Designing a minibinder against a Rhizobium hemerythrin-like protein

The surface covered by this binder was a largely helical face of a hemerythrin-like domain-containing protein from an unclassified Rhizobium. Phenylalanines and other nonpolar side chains lay across it, among acidic residues and arginines. All structures and binding effects described here were computed, and none was measured.

The target sequence: MQAVRLIHAGKMALCAELEDIADRLPGNVDELACLSLAERLLPGLRHAHAYEENVLFPLYDQIASYDRASLSTDRLRTEHVADAFFADDITAMLFELGHAGRLRDPETFGFMLRGFFEGLRRHVAFEVEHVAAVIADRTVRSLT

The starting binder, 64 residues long: MSEEEKRRKKEAKAEIFRLVREILDTSDDPEVFQRIVSLLAKAARTKSVEELEEIIEELEELLS

Predicted structure:
Amino acid sequence: MQAVRLIHAGKMALCAELEDIADRLPGNVDELACLSLAERLLPGLRHAHAYEENVLFPLYDQIASYDRASLSTDRLRTEHVADAFFADDITAMLFELGHAGRLRDPETFGFMLRGFFEGLRRHVAFEVEHVAAVIADRTVRSLT
Amino acid sequence: MSEEEKRRKKEAKAEIFRLVREILDTSDDPEVFQRIVSLLAKAARTKSVEELEEIIEELEELLS
């Protein structure tokens, strides 16, 4: 599960970058950090989503279908859609902030950033606790 | 196109995201998930504050 740890660490690093930008608002803007993150946010999420949806979730669903409904990965897939949708707006605002050095309404952008990275942190925590851990536990048990 | 309309659109999109996250934290219903995806696709296409506010009302209904 090395790839899973790298994917989750990547998402957590994106959250830390978003939080630093939000903490600097309204006035202490790091313009290059904004532009760099604007270029990487959505591609980084799509890369993580592709691995999770094509590799991780099918493994979990296989284990869960043995005993139980697998509706939890349906929720996670829907969260991917929502996160990608909102990341598009955040990307546009990061480009504006990085090019202009300011926004007309930094308070609204700060609210958007915090809702996003707090939600993304909860999403990663859920995947670690309920998806990755279940797969790892099944693997350990099968080695006896 | 006014600055006030731009501000209202950003606030509406932020509220849409907040509602979507709250619904997803409290529902396991596949029909709810499909409705959320449809509403997000609609929100992505719209240029209208009024349409975004209608989407907010539909999301609020899903919470109830």
């Amino acid at each position: 599960m090395q790839a899973v740890r790298l994917i989750h660490a990547g998402k957590m690093a994106l959250c830390a970058e978003l939080e630093d930008i939000a903490d600097r608002l309204p006035g202490n803007v790091d313009e290059l950090a904004c532009l760099s993150l604007a270029e990487r946010l959505l591609p980084g999420l799509r890369h993580a989503h592709a691995y999770e949806e094509n590799v991780l979730f099918p493994l979990y669903d296989q284990i869960a279908s043995y005993d139980r409904a697998s509706l939890s990965t349906d929720r996670l897939r829907t969260e991917h859609v929502a996160d990608a949708f909102f990341a598009d707006d955040i990307t546009a605002m990061l480009f504006e902030l990085g090019h202009a050095g300011r926004l007309r309404d930094p308070e609204t952008f700060g609210f958007m950033l915090r809702g996003f990275f707090e939600g993304l942190r909860r999403h990663v925590a859920f995947e670690v606790e309920h998806v990755a851990a279940v797969i790892a536990d099944r693997t350990v048990r099968s080695l006896t | 196109m006014s600055e006030e309309e731009k501000r209202r659109k950003k606030e509406a999109k932020a509220e849409i995201f907040r509602l979507v996250r709250e619904i997803l934290d409290t529902s396991d219903d596949p029909e709810v998930f499909q409705r959320i995806v449809s509403l997000l696709a609609k929100a992505a296409r719209t240029k209208s504050v009024e349409e975004l506010e209608e989407i907010i009302e539909e999301l609020e209904e899903l919470l109830s």

The binder met the target with its first helix, which carried Phe17, Arg21 and Leu24, and its second, which carried Phe33 and Leu40. Each mutant was built on the running best, initially the starting design, and compared with it. Below, residues numbered up to 64 belong to the binder, and higher numbers to the target.

The first mutant was Phe17Leu/Leu24Phe/Asp28Asn. Phe17 had rested against target Ala82, Phe86 and Phe116, Leu24 against Arg75, Thr78 and Glu79, and the loop residue Asp28 had grazed Leu71. Grafting these substitutions onto the running best left its predicted grip about the same, and they were not kept. Leu17 gave up Ala82 and reached Met112 and Gly115, while Phe24 took over Ala82. Moving the aromatic ring along the helix apparently redistributed the packing without net benefit.

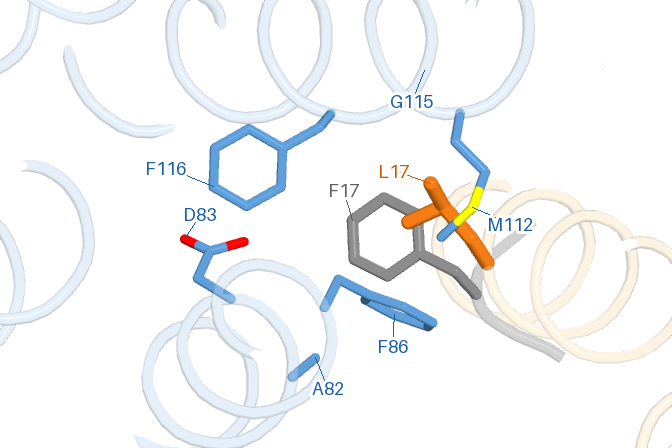
Phe17Leu beside target Ala82, Phe86, Met112 and Phe116, with the old side chain gray, the new one orange and the target's residues blue. Only one of the repeated predictions is pictured each time, with dashes for its possible hydrogen bonds; some don't hold up in repeat predictions, and the text doesn't count them.

Glu3Arg/Lys13Arg/Leu24Lys changed the first helix. Glu3 had formed a salt bridge with target Arg104 and Lys13 another with Asp89, while Leu24 lay over Thr78 and its neighbors. This variant was predicted to engage the target far less strongly than the running best did. No reliable bound arrangement emerged. Arg3 may have repelled Arg104, and Lys24 would have brought a charge to a packing position near Arg75.

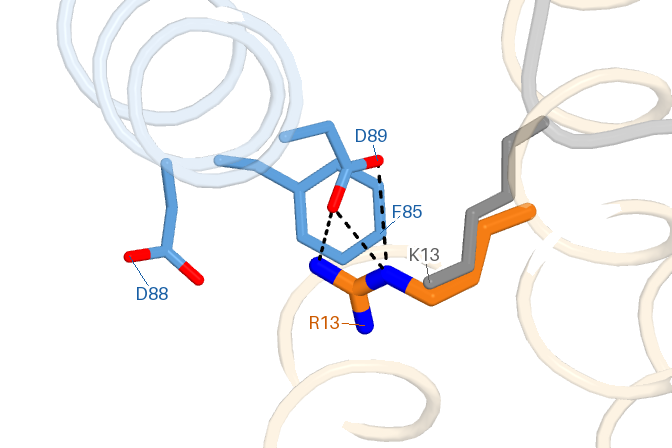
Lys13Arg with target Phe85, Asp88 and Asp89.

In Asp28Asn/Phe33Leu/Leu40Arg, the loop substitution joined changes to the second helix, where Phe33 had leaned on target Asp74 and Arg75, and Leu40 on Val81, Ala82 and Phe85. The combination seemed, in the calculation, to diminish affinity sharply. The binder could not be placed with confidence. Arginine at 40 was a likely culprit, since burying a charge against nonpolar side chains is costly.

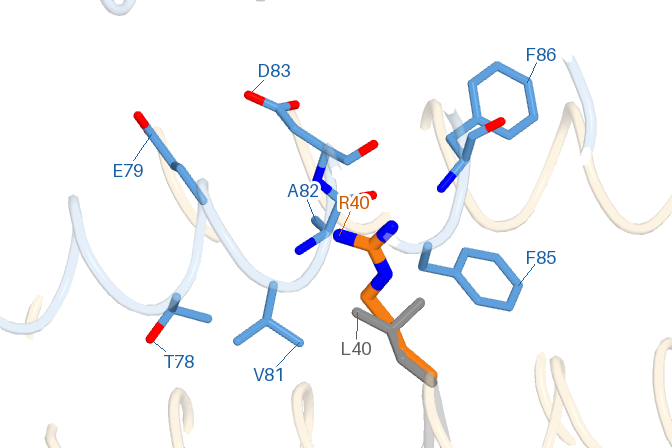
Leu40Arg, overlaid on the earlier design's pose, near target Val81, Ala82, Phe85 and Phe86.

Ala14Arg/Phe33Ile replaced the small residue against target Met112 and the ring beside Asp74 and Arg75. Under these substitutions, predicted binding was much worse. The model found no convincing complex. Arginine may have been too large for the space alanine occupied, and isoleucine lacks the flat face that suits an arginine neighbor.

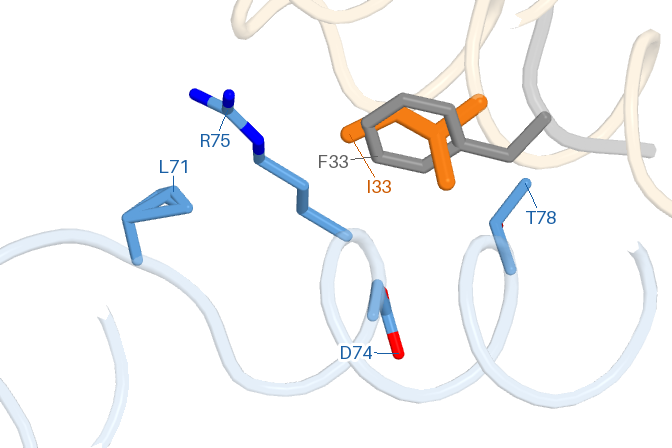
Phe33Ile with target Leu71, Asp74, Arg75 and Thr78.

Next came Lys13Asp/Ser27Gly/Phe33Leu. Lys13 had paired with target Asp89, Ser27 had brushed Arg75 from the loop, and Phe33 had lain against that same arginine. Computationally, this binder compared very unfavorably with the running best. Its position on the target was uncertain. Asp13 would have turned an attraction into a repulsion, although a looser loop or the missing ring could also have contributed.

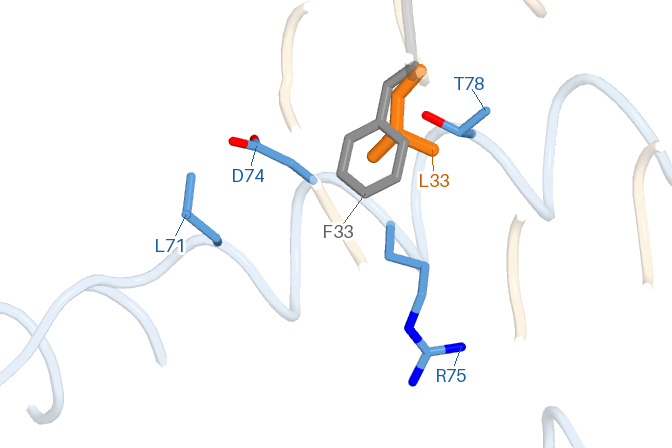
Phe33Leu, superimposed on the earlier design's pose, with target Leu71, Asp74, Arg75 and Thr78.

Arg21Leu/Leu24Phe altered neighboring turns of the first helix. Arg21 had formed salt bridges with target Glu79 and Asp83 and a hydrogen bond to the Gly119 backbone, though it sat near the like-charged Arg122. Leu24 had covered Arg75, Thr78 and Glu79. Grafting the pair onto the running best greatly loosened its predicted grip. Phe24 packed on Thr78, Glu79 and Ala82 and made a backbone hydrogen bond with Arg75, but Leu21 met only Gly115. Since Phe24 had been tolerated in the first mutant, the likelier cause was leucine's short reach and inability to bond with the acids.

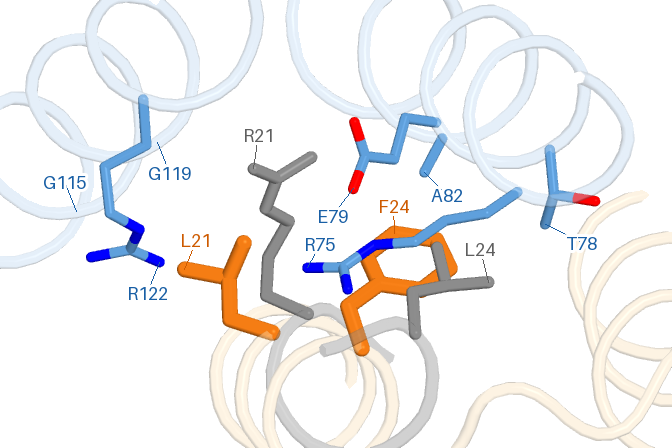
Arg21Leu and Leu24Phe among target Arg75, Thr78, Glu79, Ala82, Gly115 and Gly119.

Glu11Asp/Lys13Tyr/Leu24Tyr involved a glutamate close to the like-charged target Asp105, the lysine paired with Asp89, and the leucine over Thr78 and Glu79. The variant was computed to engage the target far more weakly than the running best did. No dependable pose was available to explain this. Asp11 retained the negative charge, Tyr13 could form no salt bridge, and the hydroxyl of Tyr24 may have lacked room or a partner.

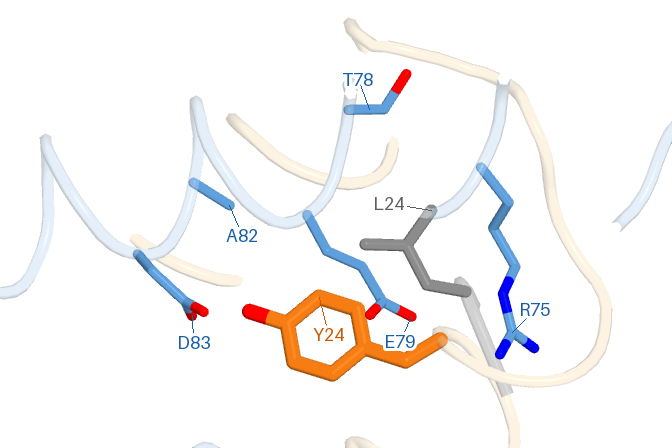
Leu24Tyr with target Arg75, Thr78, Glu79, Ala82 and Asp83.

Phe17Leu/Arg21Tyr/Leu24Phe changed a stripe along the first helix: the ring on target Ala82, Phe86 and Phe116, the arginine bridging Glu79 and Asp83, and the leucine over Thr78. Together they seemed to enhance predicted affinity greatly, and this mutant became the running best. Tyr21 hydrogen-bonded to Asp83 and packed against Phe86, Phe116 and Gly119. Leu17 lay on Phe86, Met112, Gly115 and Phe116, and Phe24 on Thr78, Glu79 and Ala82, with a backbone hydrogen bond to Arg75.

Tyrosine plausibly suited this spot because it offered a ring to the phenylalanines and a hydroxyl to the acid, with no charge to oppose Arg122. The near-neutral first mutant had also carried Leu17 and Phe24, which pointed toward Tyr21. That mutant included Asp28Asn, however, and tyrosine was never tried alone, so it may have needed its new neighbors.

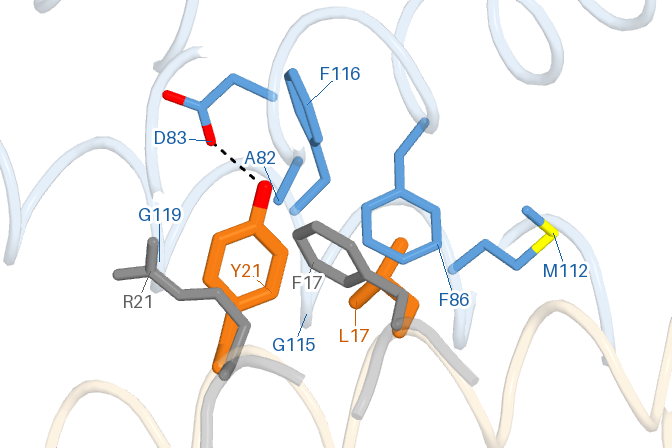
Arg21Tyr and Phe17Leu with target Asp83, Phe86, Met112, Gly115, Phe116 and Gly119.

Tyr21Arg/Phe33Ile/Leu40Gly was built on this new design, in which Tyr21 bonded to target Asp83, Phe33 touched Asp74, Arg75 and Thr78, and Leu40 touched Ala82 and Phe85. With these substitutions, modelled binding was far worse. No trustworthy placement was found. Besides losing aromatic rings, the binder acquired a glycine that probably left a cavity and weakened the second helix.

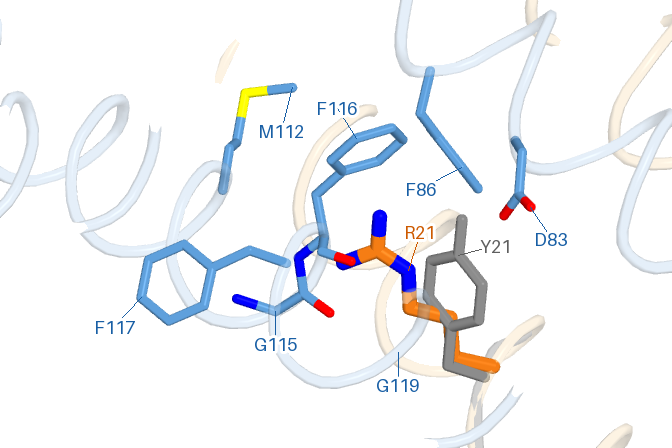
Tyr21Arg, laid onto the earlier design's pose, near target Asp83, Phe86, Phe116 and Gly119.

Glu3Arg/Leu17Ile/Tyr21Lys replaced the partner of target Arg104 and the central residues that shared Phe86 and Phe116. Computationally, the resulting binder bound very poorly next to the running best. The complex was too uncertain to interpret. Arg3 again faced a like charge, isoleucine branches closer to the backbone than leucine does, and lysine could not supply tyrosine's broad packing surface. Any of these might have mattered.

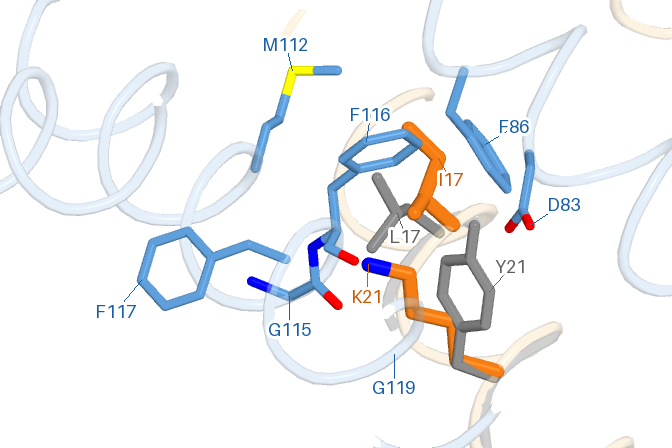
Tyr21Lys and Leu17Ile, set on the earlier design's pose, with target Asp83, Phe86, Met112 and Phe116.

Phe24Lys/Phe33Leu/Leu40Val changed the residues that together covered the target's helical stretch from Asp74 to Phe85. Adding these substitutions to the running best markedly loosened its expected grip. The model settled on no clear binding mode. Lysine put a charge into a packed site, and the smaller residues at 33 and 40 probably left gaps.

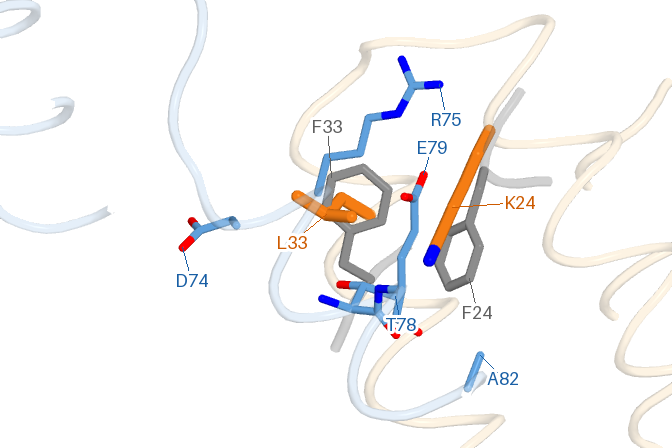
Phe24Lys and Phe33Leu with target Asp74, Arg75, Thr78, Glu79 and Ala82.

In Leu17Val/Tyr21Phe/Leu40Asp, the original residues had contacted target Phe86 and Phe116 from the first helix and Ala82 and Phe85 from the second, with Tyr21 also bonding to Asp83. This variant was predicted to engage the target much less strongly than the running best did. It yielded no credible pose. Phe21 lacked the hydroxyl, but the value of that group could not be separated from shortening residue 17 or placing an acid against a nonpolar patch.

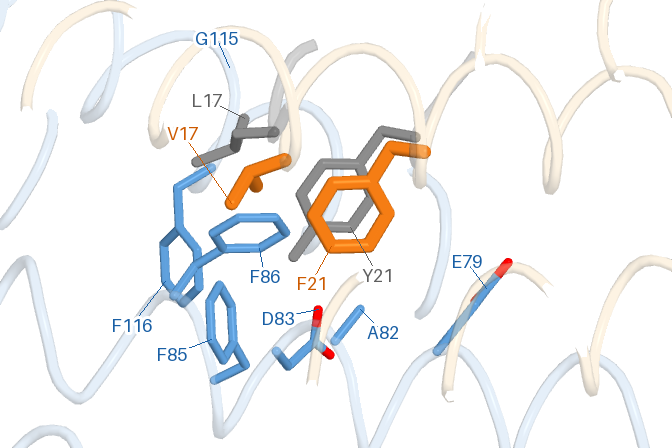
Tyr21Phe and Leu17Val, mapped onto the earlier design's pose, near target Ala82, Asp83, Phe86 and Phe116.

Glu3Gln/Leu17Thr/Asp25His followed. Glu3 had paired with target Arg104, Leu17 had nestled among Phe86, Met112, Gly115 and Phe116, and Asp25 had formed salt bridges with Arg75 and Arg122. The substitutions appeared to diminish computed affinity severely. Gln3 still hydrogen-bonded to Arg104, but Thr17 kept only Phe86, and His25 scarcely reached either arginine. Lost charge pairing and thinner central packing were both plausible causes.

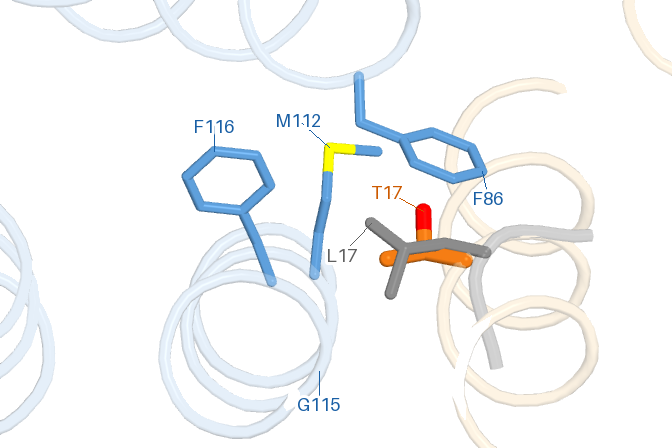
Leu17Thr with target Phe86, Met112, Gly115 and Phe116.

Pro30Lys/Ala43Gln changed the second helix, where Pro30 had only skimmed target Asp74 and Ala43 had rested on Phe85. Under this pair, predicted binding was better, and the mutant became the running best. Lys30 remained marginal, Gln43 still lay on Phe85, and Leu40 gained Phe86. Meanwhile, Lys13 lost its salt bridge to Asp89, Ala14 lost Phe111, and Leu17 lost Met112. Glutamine may have covered more of the Phe85 ring, and lysine may have complemented the nearby acid, but the contacts did not clearly explain the gain.

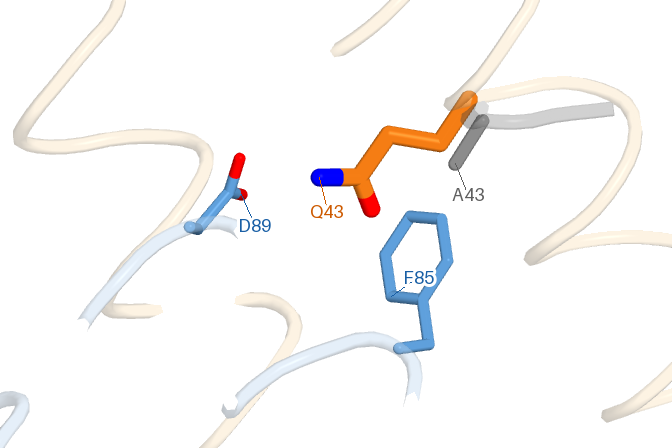
Ala43Gln with target Phe85 and Asp89.

Arg7Val/Ile16Leu/Phe33Asn was made on that background. Arg7 had hardly met target Asp105, Ile16 had touched Phe86, and Phe33 had lain across Arg75 and Thr78. In the computation, this binder bound unfavorably compared with the running best. Val7 and Leu16 kept much the same contacts, whereas Asn33 retained only Thr78. Uncovering Arg75 was a plausible cost, and the return of the salt bridge between Lys13 and Asp89 did not rescue the mutant.

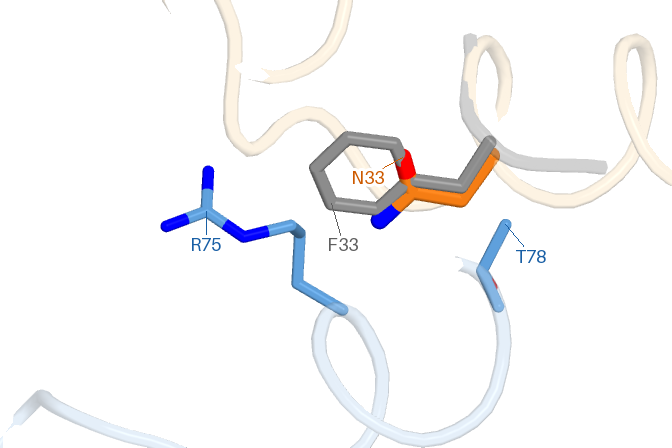
Phe33Asn with target Arg75 and Thr78.

Lys13Ala/Phe33Met/Gln43Asn replaced a lysine now only loosely near target Asp89 and Met112, the ring on Arg75 and Thr78, and the glutamine on Phe85. Grafting these onto the running best loosened its predicted grip. Met33 and Asn43 kept their predecessors' partners, Ala13 stayed peripheral, and binder Asp28 even gained a salt bridge with Arg75, so the contacts did not account for the decline. A flexible methionine and a shorter amide may simply have fitted less snugly.

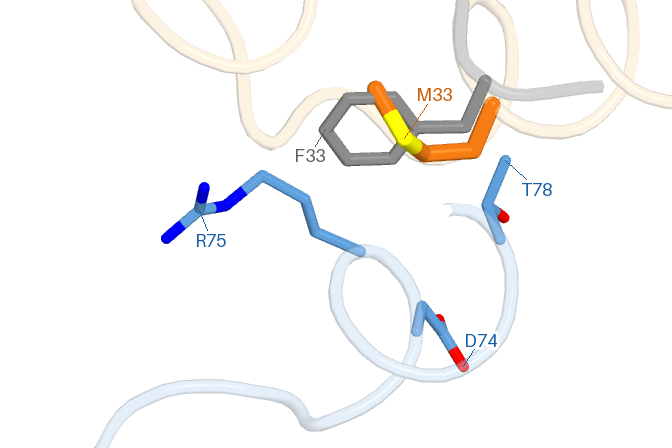
Phe33Met with target Asp74, Arg75 and Thr78.

The best design overall carried Phe17Leu/Arg21Tyr/Leu24Phe/Pro30Lys/Ala43Gln. It had a confidently modelled interface and was predicted to bind far better than the starting design.

Its sequence: MSEEEKRRKKEAKAEILRLVYEIFDTSDDKEVFQRIVSLLAKQARTKSVEELEEIIEELEELLS

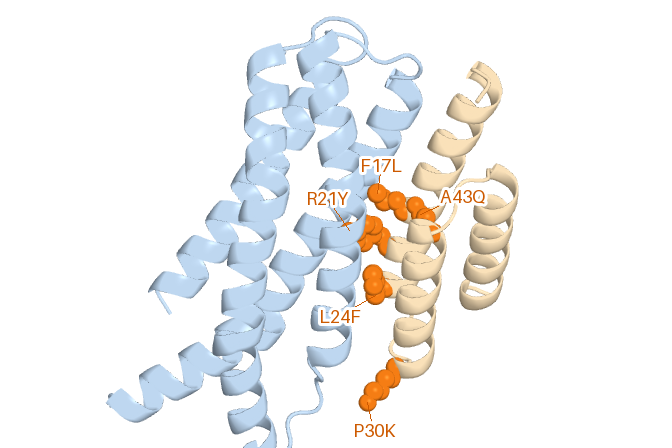
The whole final complex, with the target pale blue, the binder pale orange and the side chains that differ from the start as orange spheres.

The predictions favored a nonpolar core around target Phe86 and Phe116, supplied by binder Leu17 and Tyr21 and supported at Phe86 by Ile16 and Val20, with the tyrosine hydroxyl reaching Asp83. They favored phenylalanine at 24 over Thr78, Glu79 and Ala82, phenylalanine at 33 against Arg75, leucine at 40 against Ala82, Phe85 and Phe86, and a small residue at 14 beside Met112. At the edges, they favored acids at 3 and 25 facing the target's arginines, and Gln43 together with Lys30. The salt bridge from position 13 appeared dispensable.

The poorer predictions argued against charges at 24 or 40, arginine at 3 or 14, beta-branched residues at 17, leucine or lysine at 21, and loss of the ring at 33. Because every mutant combined substitutions, these preferences are better supported as combinations than as rules for single positions.